# Fitting a minibinder to a DNA methyltransferase

A glycine is the most distinctive residue at this site on a DNA methyltransferase: with no side chain, it leaves a stretch of loop backbone open to a partner. The partner here is a 69-residue helical minibinder. The structures and binding effects that follow may be plausible, but all are computed and none is measured.

Target sequence: MGNKYLLDLFCGVGGAARGYQQAGFYVVGIDIEPQPDYCGEEFIQTDALDFLRTDGHEFHAIHASPPCQASSAMTKGTNGQRGYDHPQLIPDTRDQLSVFDVPTVIENVQGADLRRDLVLCGEMFGLGVIRHRLFEVSVDVVQPAHKPHRGKVANWRHGVYYPGPYFAVYGNGGQRGTIPQWQEAMGIDWTTRRKSIAEAIPPAYTQYIGEQIMELM

Starting binder: NDDDDLDEETVKIIAAQVYDENLAVLKAEVAKARAAGGDPEEQMREWIREKFPLDGPAVQELLARFAMQ

Computed backbone of the complex, before any changes:
């Protein structure tokens, strides 16, 4: 009857938010950067971990996708400078999430130091990307099986286009596909900003997770 | 391995994507190895094999891309 609220920390443009919306959550996104294209129900521009400490208890589930890259904005300070040489957002996020009793999800790239409670790839959902992501989850979620790939990655070599069912969606990408091709490959149709599309996770991943979390509620 | 059915050309393209996505994590791993007095290249190879269940050409392509840093 009432809404189930999900907190989307480090939310970006809302790839995760859209999947959780499709699973039935009311989504509140937090990011330190402005996100004018954010697709969730609410967006608050503030420090994600500060917001978590203050307001995280208001939510029925919490998702965090801390950045995998060190930022120059994390330059010299007092105690944080040793941590800057070794960016530590993932351990800090894990530690702060550990005090909550609700389902929690931490997402990151394949090389990150996360548990592999769940590993998702686009082919598990018929997407146009070959993109693995790790999920550290506090509840049981079923690991789907990977399917054989359907062909090649589309690319341009010396001005010649070689088609395929997949696109390498990363960076600013001008030679790796058109904006509509990236949108379709990722399932992200509400923004045309290449960096936002490339940095997001596909909504299909968080719809899959979110539906199983919702069943526990 | 999920990606065992990819051909050599696709592996190279995906390796470039994987490199871009994981560069910040790799830099942290290399810095850790240097601080411990270890061999950064050996640490990088072990990290790649541990984190990326790619075999043969894919692992070598990732190693080549990371070594250009």

Each step makes one or more replacements in the parent, the best design so far. Replacements are always in the binder.

## 1. Phe52Asn

Phe52, in the loop after the binder's second helix, rests against target Gln110 and Gly111. What does Phe52Asn do?

The predicted effect is strongly negative, and no reliable binding pose emerges. A broad ring probably covers the exposed glycine backbone in a way that a small polar amide cannot.

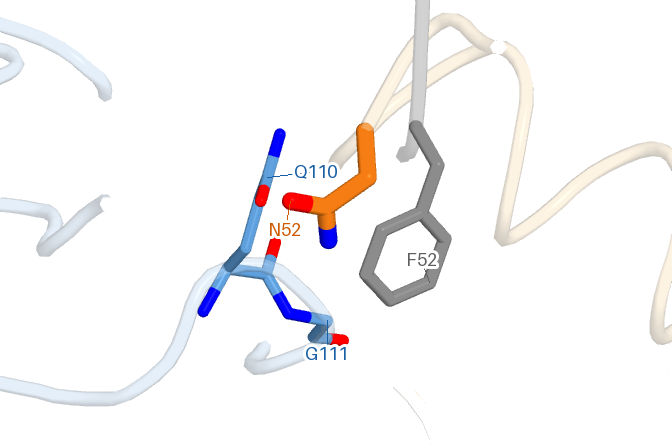
Phe52Asn overlaid on the parent's pose, with the old side chain gray, the new one orange, and target Gln110 and Gly111 blue. Each close-up shows one of several predicted models, with close polar atoms joined by dashes; the text counts only contacts that most of the models share.

## 2. Asp2Ser/Gln17Tyr/Ala31Gly/Phe52Leu

Asp2, in the binder's opening loop, hydrogen-bonds to target His132 and touches His146. On the first helix, Gln17 bonds to the backbone of target Ile130 and meets Tyr170, while Ala31 has no lasting contact. How does replacing these along with Phe52 fare?

The calculation heavily disfavors it and cannot place the binder with confidence. Lost hydrogen bonds, the missing ring or a helix-loosening glycine could each contribute.

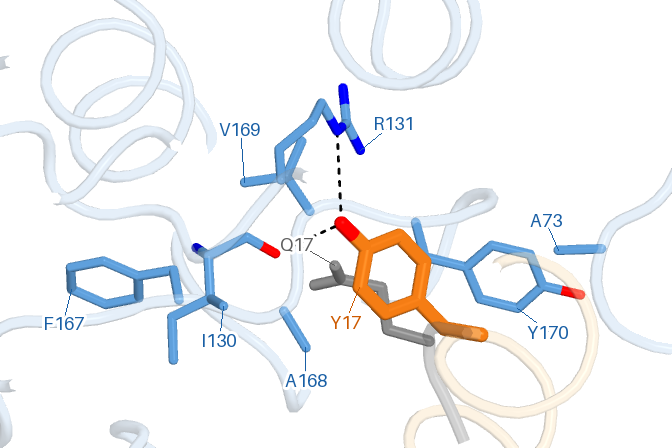
Gln17Tyr beside target Ile130, Arg131 and Tyr170.

## 3. Ile14Trp/Asp20Leu/Lys51Leu/Phe52Asn

On the first helix, Ile14 lies against target Ile130 and Val153, and Asp20 against target Tyr170. Lys51, on the second, touches target Gly111 and bonds through its own backbone to Arg116. What if all three change alongside Phe52Asn?

The set is strongly disfavored, with no dependable pose. Phe52Asn did as much alone, so we learn little about the others.

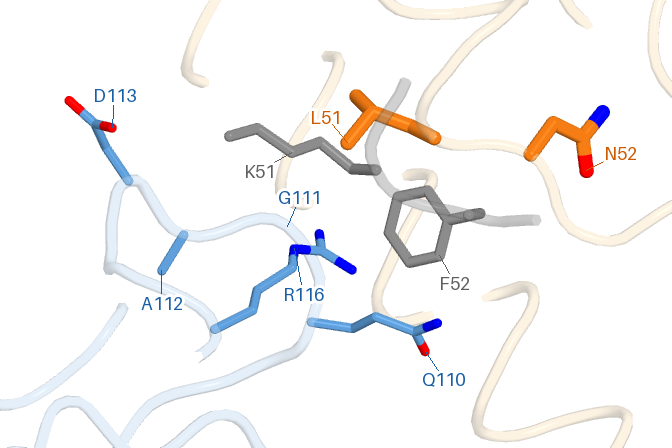
Lys51Leu/Phe52Asn overlaid on the parent's pose near target Gln110, Gly111 and Arg116.

## 4. Asp2Gln/Asp20Ser/Glu21Gln/Lys51Tyr

Glu21, on the first helix, forms salt bridges with target Arg131 and Arg133. What happens when it loses its charge together with Asp2, Asp20 and Lys51, which meet target His132, Tyr170 and Gly111 respectively?

A large negative effect is predicted, and the binder's placement becomes uncertain. Leaving the arginines without an acidic partner is a plausible cause, though it is not tested alone.

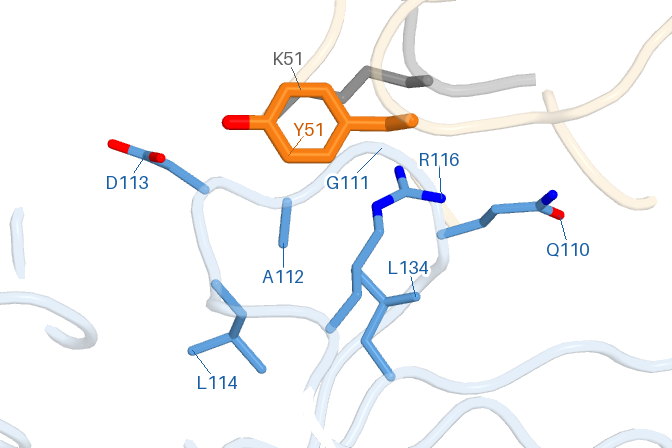
Lys51Tyr overlaid on the parent's pose near target Gly111, Asp113 and Arg116.

## 5. Lys51Glu

Lys51 lies on target Gly111, and its bond to Arg116 uses only its backbone. Does reversing its charge matter?

The calculation strongly disfavors the reversal and finds no convincing pose. A carboxylate may be repelled by target Asp113 and the loop's carbonyl oxygens, surroundings that suit lysine.

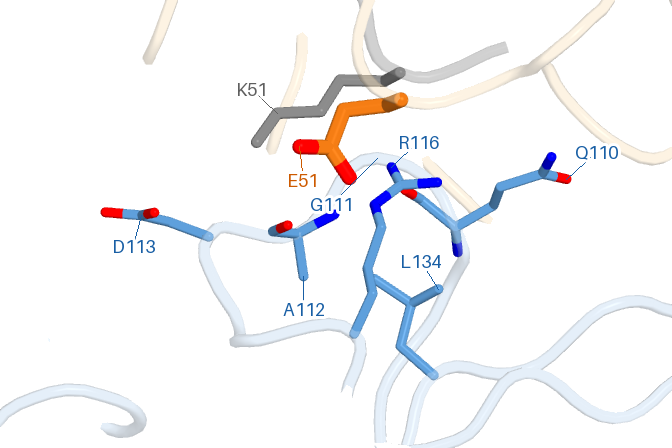
Lys51Glu overlaid on the parent's pose near target Gly111, Asp113 and Arg116.

## 6. Asp5Ala/Glu9Leu/Gln17Ala/Glu50Asn

Asp5, in the opening loop, hydrogen-bonds to the side chain and backbone of target His149. Glu9, on the first helix, pairs with target Arg157, Gln17 bonds to target Ile130, and Glu50 on the second helix has no steady partner. What comes of exchanging them?

The predicted effect is sharply negative, leaving no trustworthy pose. Alanine and leucine side chains cannot make those polar links, and the losses probably add up.

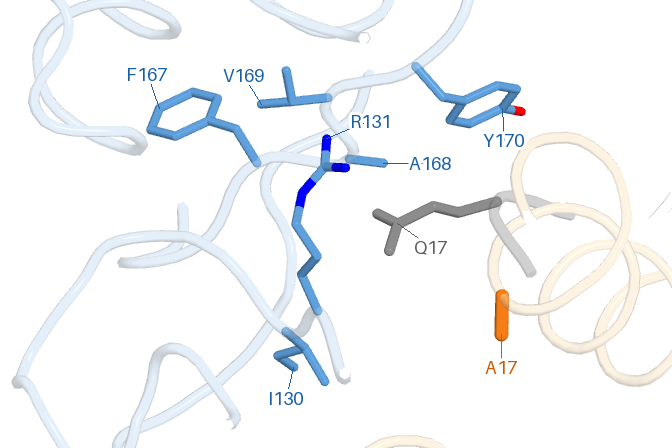
Gln17Ala overlaid on the parent's pose near target Ile130 and Tyr170.

## 7. Ile13Gln

Ile13, on the first helix, nestles against target Val153 and Asn155. How does glutamine do there?

It is strongly disfavored by the calculation, which settles on no clear pose. The valine likely needs a nonpolar neighbor. The starting design is still the parent.

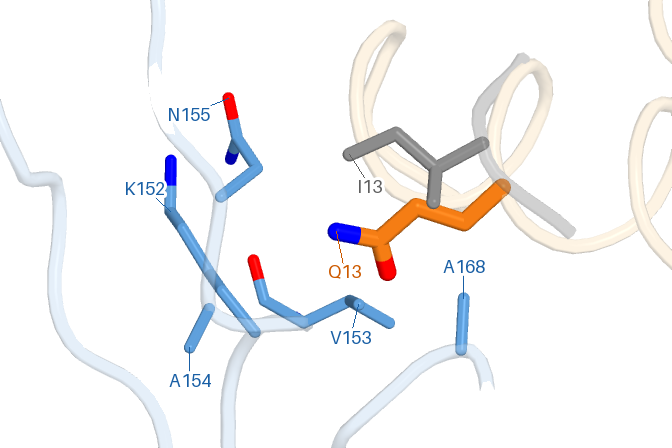
Ile13Gln overlaid on the parent's pose near target Val153 and Asn155.

## 8. Ala28Val

Ala28, farther along the first helix, only grazes target Pro87. What does the bulkier valine bring?

The predicted effect is positive, and Ala28Val is carried forward. Val28 merely brushes target Gln69, so the contacts do not explain the gain.

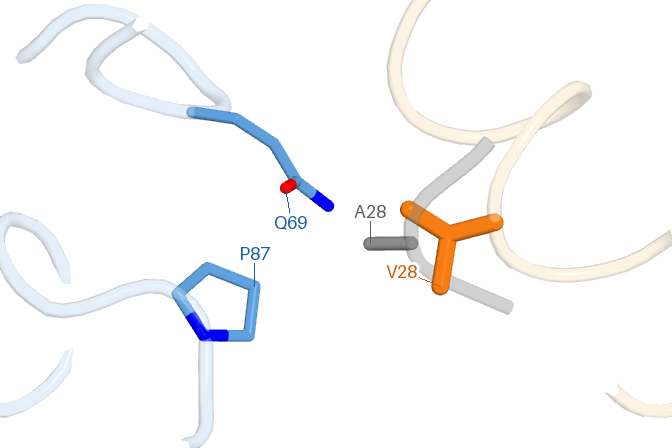
Ala28Val with target Gln69 and Pro87.

## 9. Leu54Val

Leu54, in the loop after the second helix, leans on target His132 and His146. What follows from shortening it?

The calculation favors Leu54Val, which joins the parent. Val54 keeps only the His132 contact. A compact side chain may fit more easily where binder Asp2 also approaches these histidines.

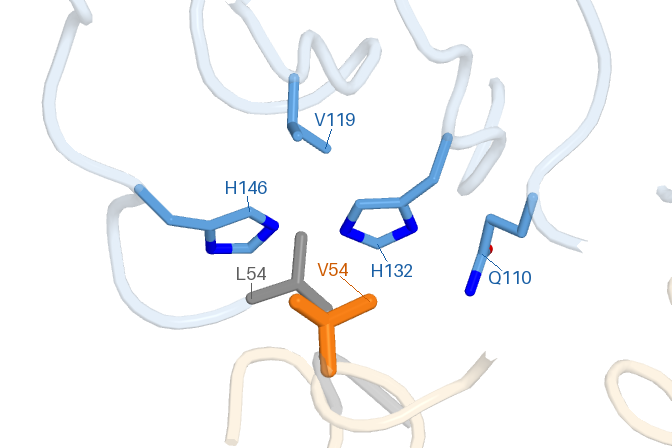
Leu54Val with target His132 and His146.

## 10. Asp2Ser/Glu29Gln/Val54Leu/Phe66Lys

Asp2 and Val54 both meet target His132, whereas Glu29 and Phe66, on the first and third helices, have no lasting target contact. How does changing all four turn out?

The predicted effect is negative, so the parent stays. Leu54 regains target His146, Ser2 only skims target Pro148, and binder Asp3 takes over target His149 from Asp5. Undoing the previous step and losing Asp2's hydrogen bond are both likely costs.

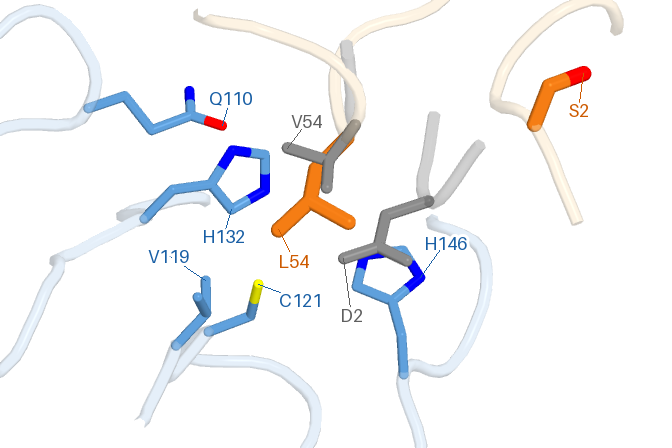
Asp2Ser/Val54Leu with target His132 and His146.

## 11. Asp5Leu/Leu6Lys/Ile14Arg/Ala16Glu

Asp5 and Leu6 sit against target His149. On the first helix, Ile14 covers target Ile130 and Val153, and Ala16 just reaches Tyr170. What does redistributing charge here do?

It is heavily disfavored, and the binder adopts a different pose. Leu5 meets target Gln110, Lys6 has no steady partner, Glu16 pairs with target Arg176, and Arg14 lies near the like-charged target Arg157. Putting charges at nonpolar positions may have dislodged the original fit.

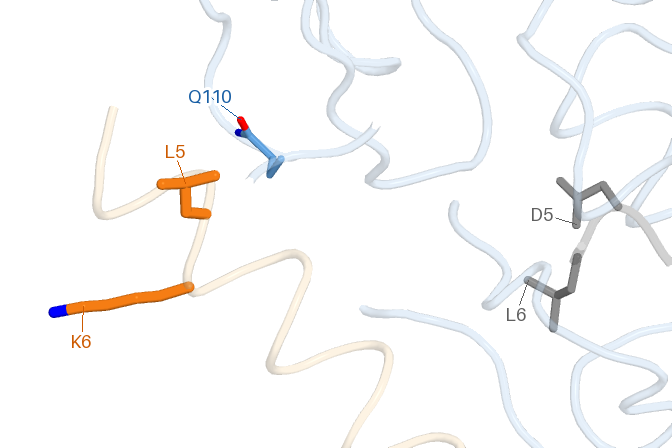
Asp5Leu/Leu6Lys with target Gln110, the parent overlaid on the variant's pose.

## 12. Glu21Ile/Lys51Tyr/Phe52Tyr/Asp55Glu

Glu21 pairs with target Arg131 and Arg133, and Lys51 now bonds to the backbone of target Ala112. Phe52 covers target Gln110 and Gly111, while Asp55, in the same binder loop, hydrogen-bonds to Gln110. How is this set received?

The calculation strongly disfavors it, giving no reliable pose. Isoleucine cannot form salt bridges, and tyrosine may substitute poorly for lysine, but the causes cannot be separated.

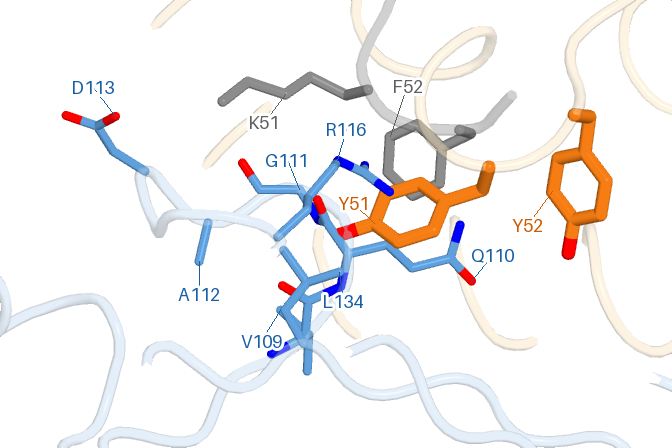
Lys51Tyr/Phe52Tyr overlaid on the parent's pose near target Gln110, Gly111 and Ala112.

## 13. Val25Ile

Val25, on the first helix, touches target Cys68 and Gly111. What is an extra carbon worth?

The predicted effect is about neutral, and the parent is kept. Ile25 also reaches target Ala112, apparently adding too little to matter.

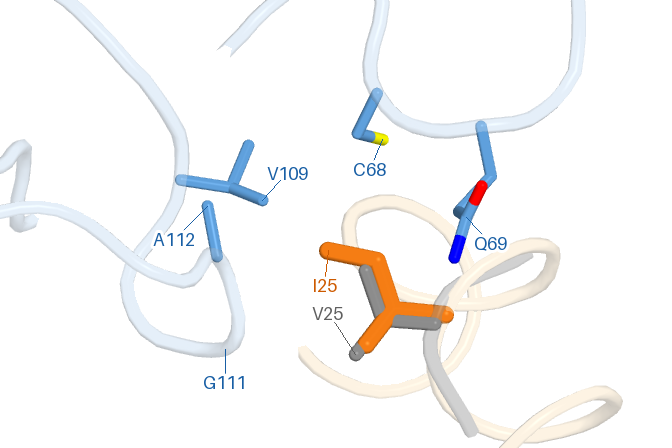
Val25Ile with target Cys68, Gly111 and Ala112.

## 14. Thr10Ser/Val25Ile/Gln43Lys/Asp55His

Thr10, on the first helix, lightly touches target Lys152 and Val153, and Gln43, on the second, has no steady contact. Val25 meets target Cys68 and Gly111, and Asp55 bonds to target Gln110. What happens when they change together?

The combination is favored by the calculation and becomes the parent. Ser10 rests on target Val153 and bonds to its backbone, Ile25 adds target Ala112, His55 keeps the Gln110 bond, and Lys43 remains unengaged. Binder Leu6 also picks up target Ile130. The serine's bond is an appealing explanation, but no single replacement can be credited.

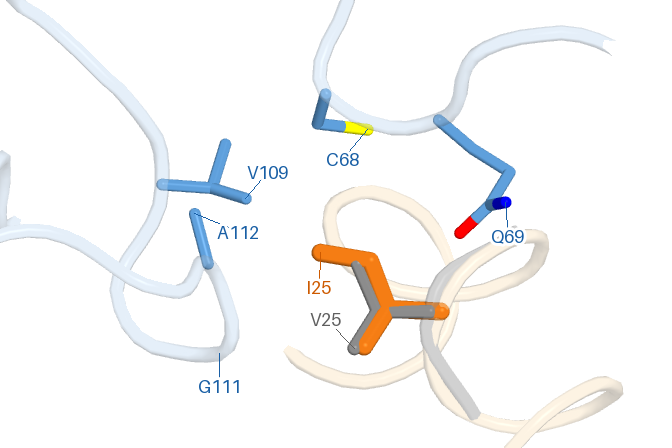
Val25Ile among target Cys68, Val109, Gly111 and Ala112.

## 15. Asp2Trp/Asn22Thr/Phe52Gln/Pro53Gln

Asp2 engages target His132, His146 and His149. Asn22, on the first helix, touches target Val109 and bonds to the Gly111 backbone. Phe52 lies on target Gln110 and Gly111, and Pro53 on Arg116. Where does replacing them lead?

The predicted effect is strongly negative. Trp2 spreads over target Val119, Cys121, Met124, His132 and His146, Gln52 bonds to Gln110, and Gln53 still touches Arg116. However, Thr22 lacks the Gly111 bond, and binder Lys51, Val54 and His55 lose target Ala112, His132 and Gln110 respectively. A looser fit around the glycine probably outweighs any added packing.

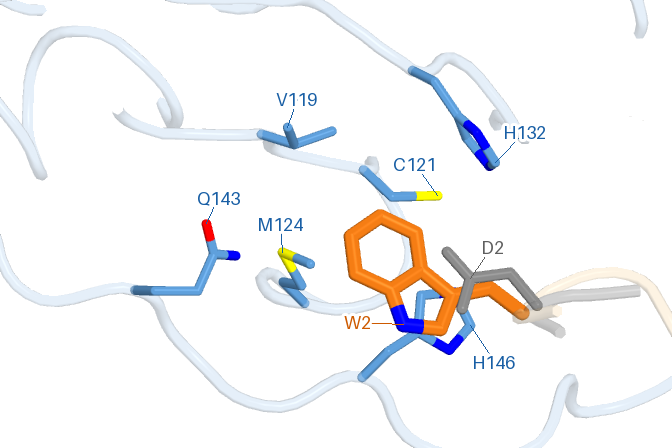
Asp2Trp with target Val119, Cys121, Met124, His132 and His146.

## 16. Ala24Glu

Ala24, on the first helix, abuts target Gln69. Does a longer, charged side chain make a difference?

The calculation is essentially indifferent, so alanine stays. Glu24 touches the same glutamine, perhaps leaving its charge in water.

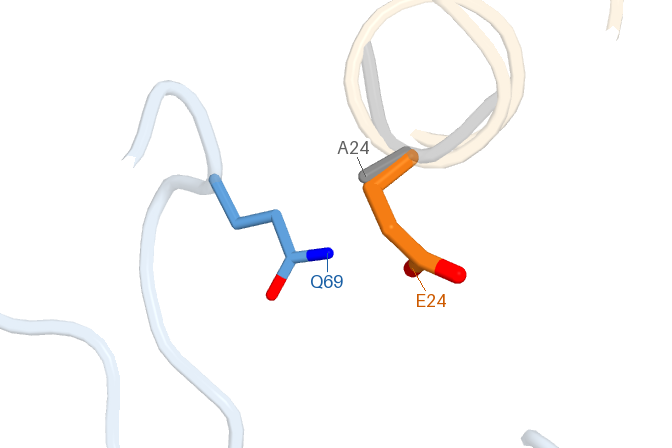
Ala24Glu with target Gln69.

## 17. Asp2Glu/Asp5Lys/Leu6Ser/Val18Ser

Asp2 and Asp5 bond to target His132 and His149, and Leu6 lies against target Ile130 and His149. Val18, on the first helix, grazes target Gln110. How do these replacements fare?

They are strongly disfavored, and no pose is predicted with confidence. Reversing Asp5's charge and removing Leu6's nonpolar bulk may release the opening loop from the histidines.

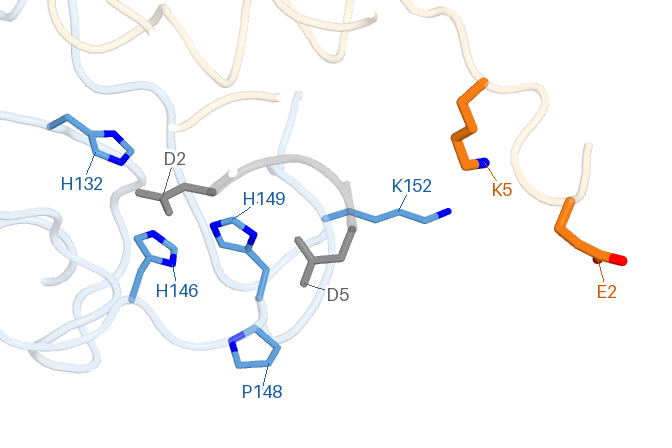
Asp2Glu/Asp5Lys overlaid on the parent's pose near target His132, His146 and His149.

## What this target wants

The best design is the parent from step 14, carrying Thr10Ser/Val25Ile/Ala28Val/Gln43Lys/Leu54Val/Asp55His. The calculation favors it greatly over the start and models its interface with confidence.

Final binder: NDDDDLDEESVKIIAAQVYDENLAILKVEVAKARAAGGDPEEKMREWIREKFPVHGPAVQELLARFAMQ

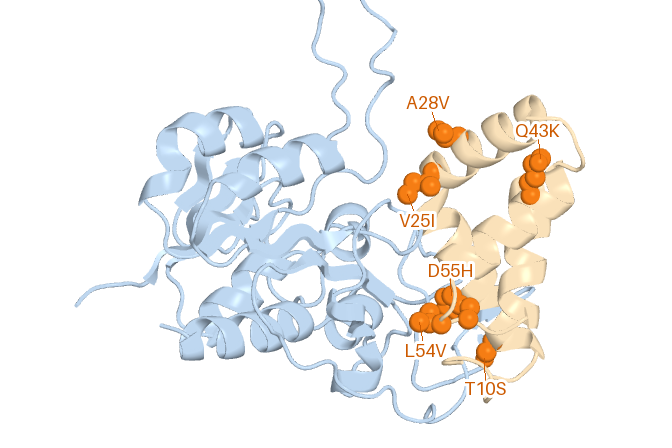
The final complex, with the target pale blue, the binder pale orange, and side chains that differ from the start as orange spheres.

The predictions favor covering the target's Gly111 loop with aromatic Phe52 and positive Lys51, and meeting target Val153 with nonpolar Ile13. Single replacements argue against asparagine at 52, glutamate at 51 and glutamine at 13. They also favor valine at binder positions 28 and 54, while 24 and 25 tolerate the larger residues tried.

Grouped replacements give weaker evidence. They suggest keeping acidic Asp2 and Asp5 at the target's histidines, Glu9 and Glu21 at its arginines, nonpolar Leu6 and Ile14 at its Ile130, and the amides of Gln17 and Asn22 at its backbone. Ser10 adds a backbone bond within a favored set. Overall, the predictions favor modest adjustments around this core, and disfavor stripping its polar links, charging its nonpolar positions or trading the fit at the glycine for more contact elsewhere.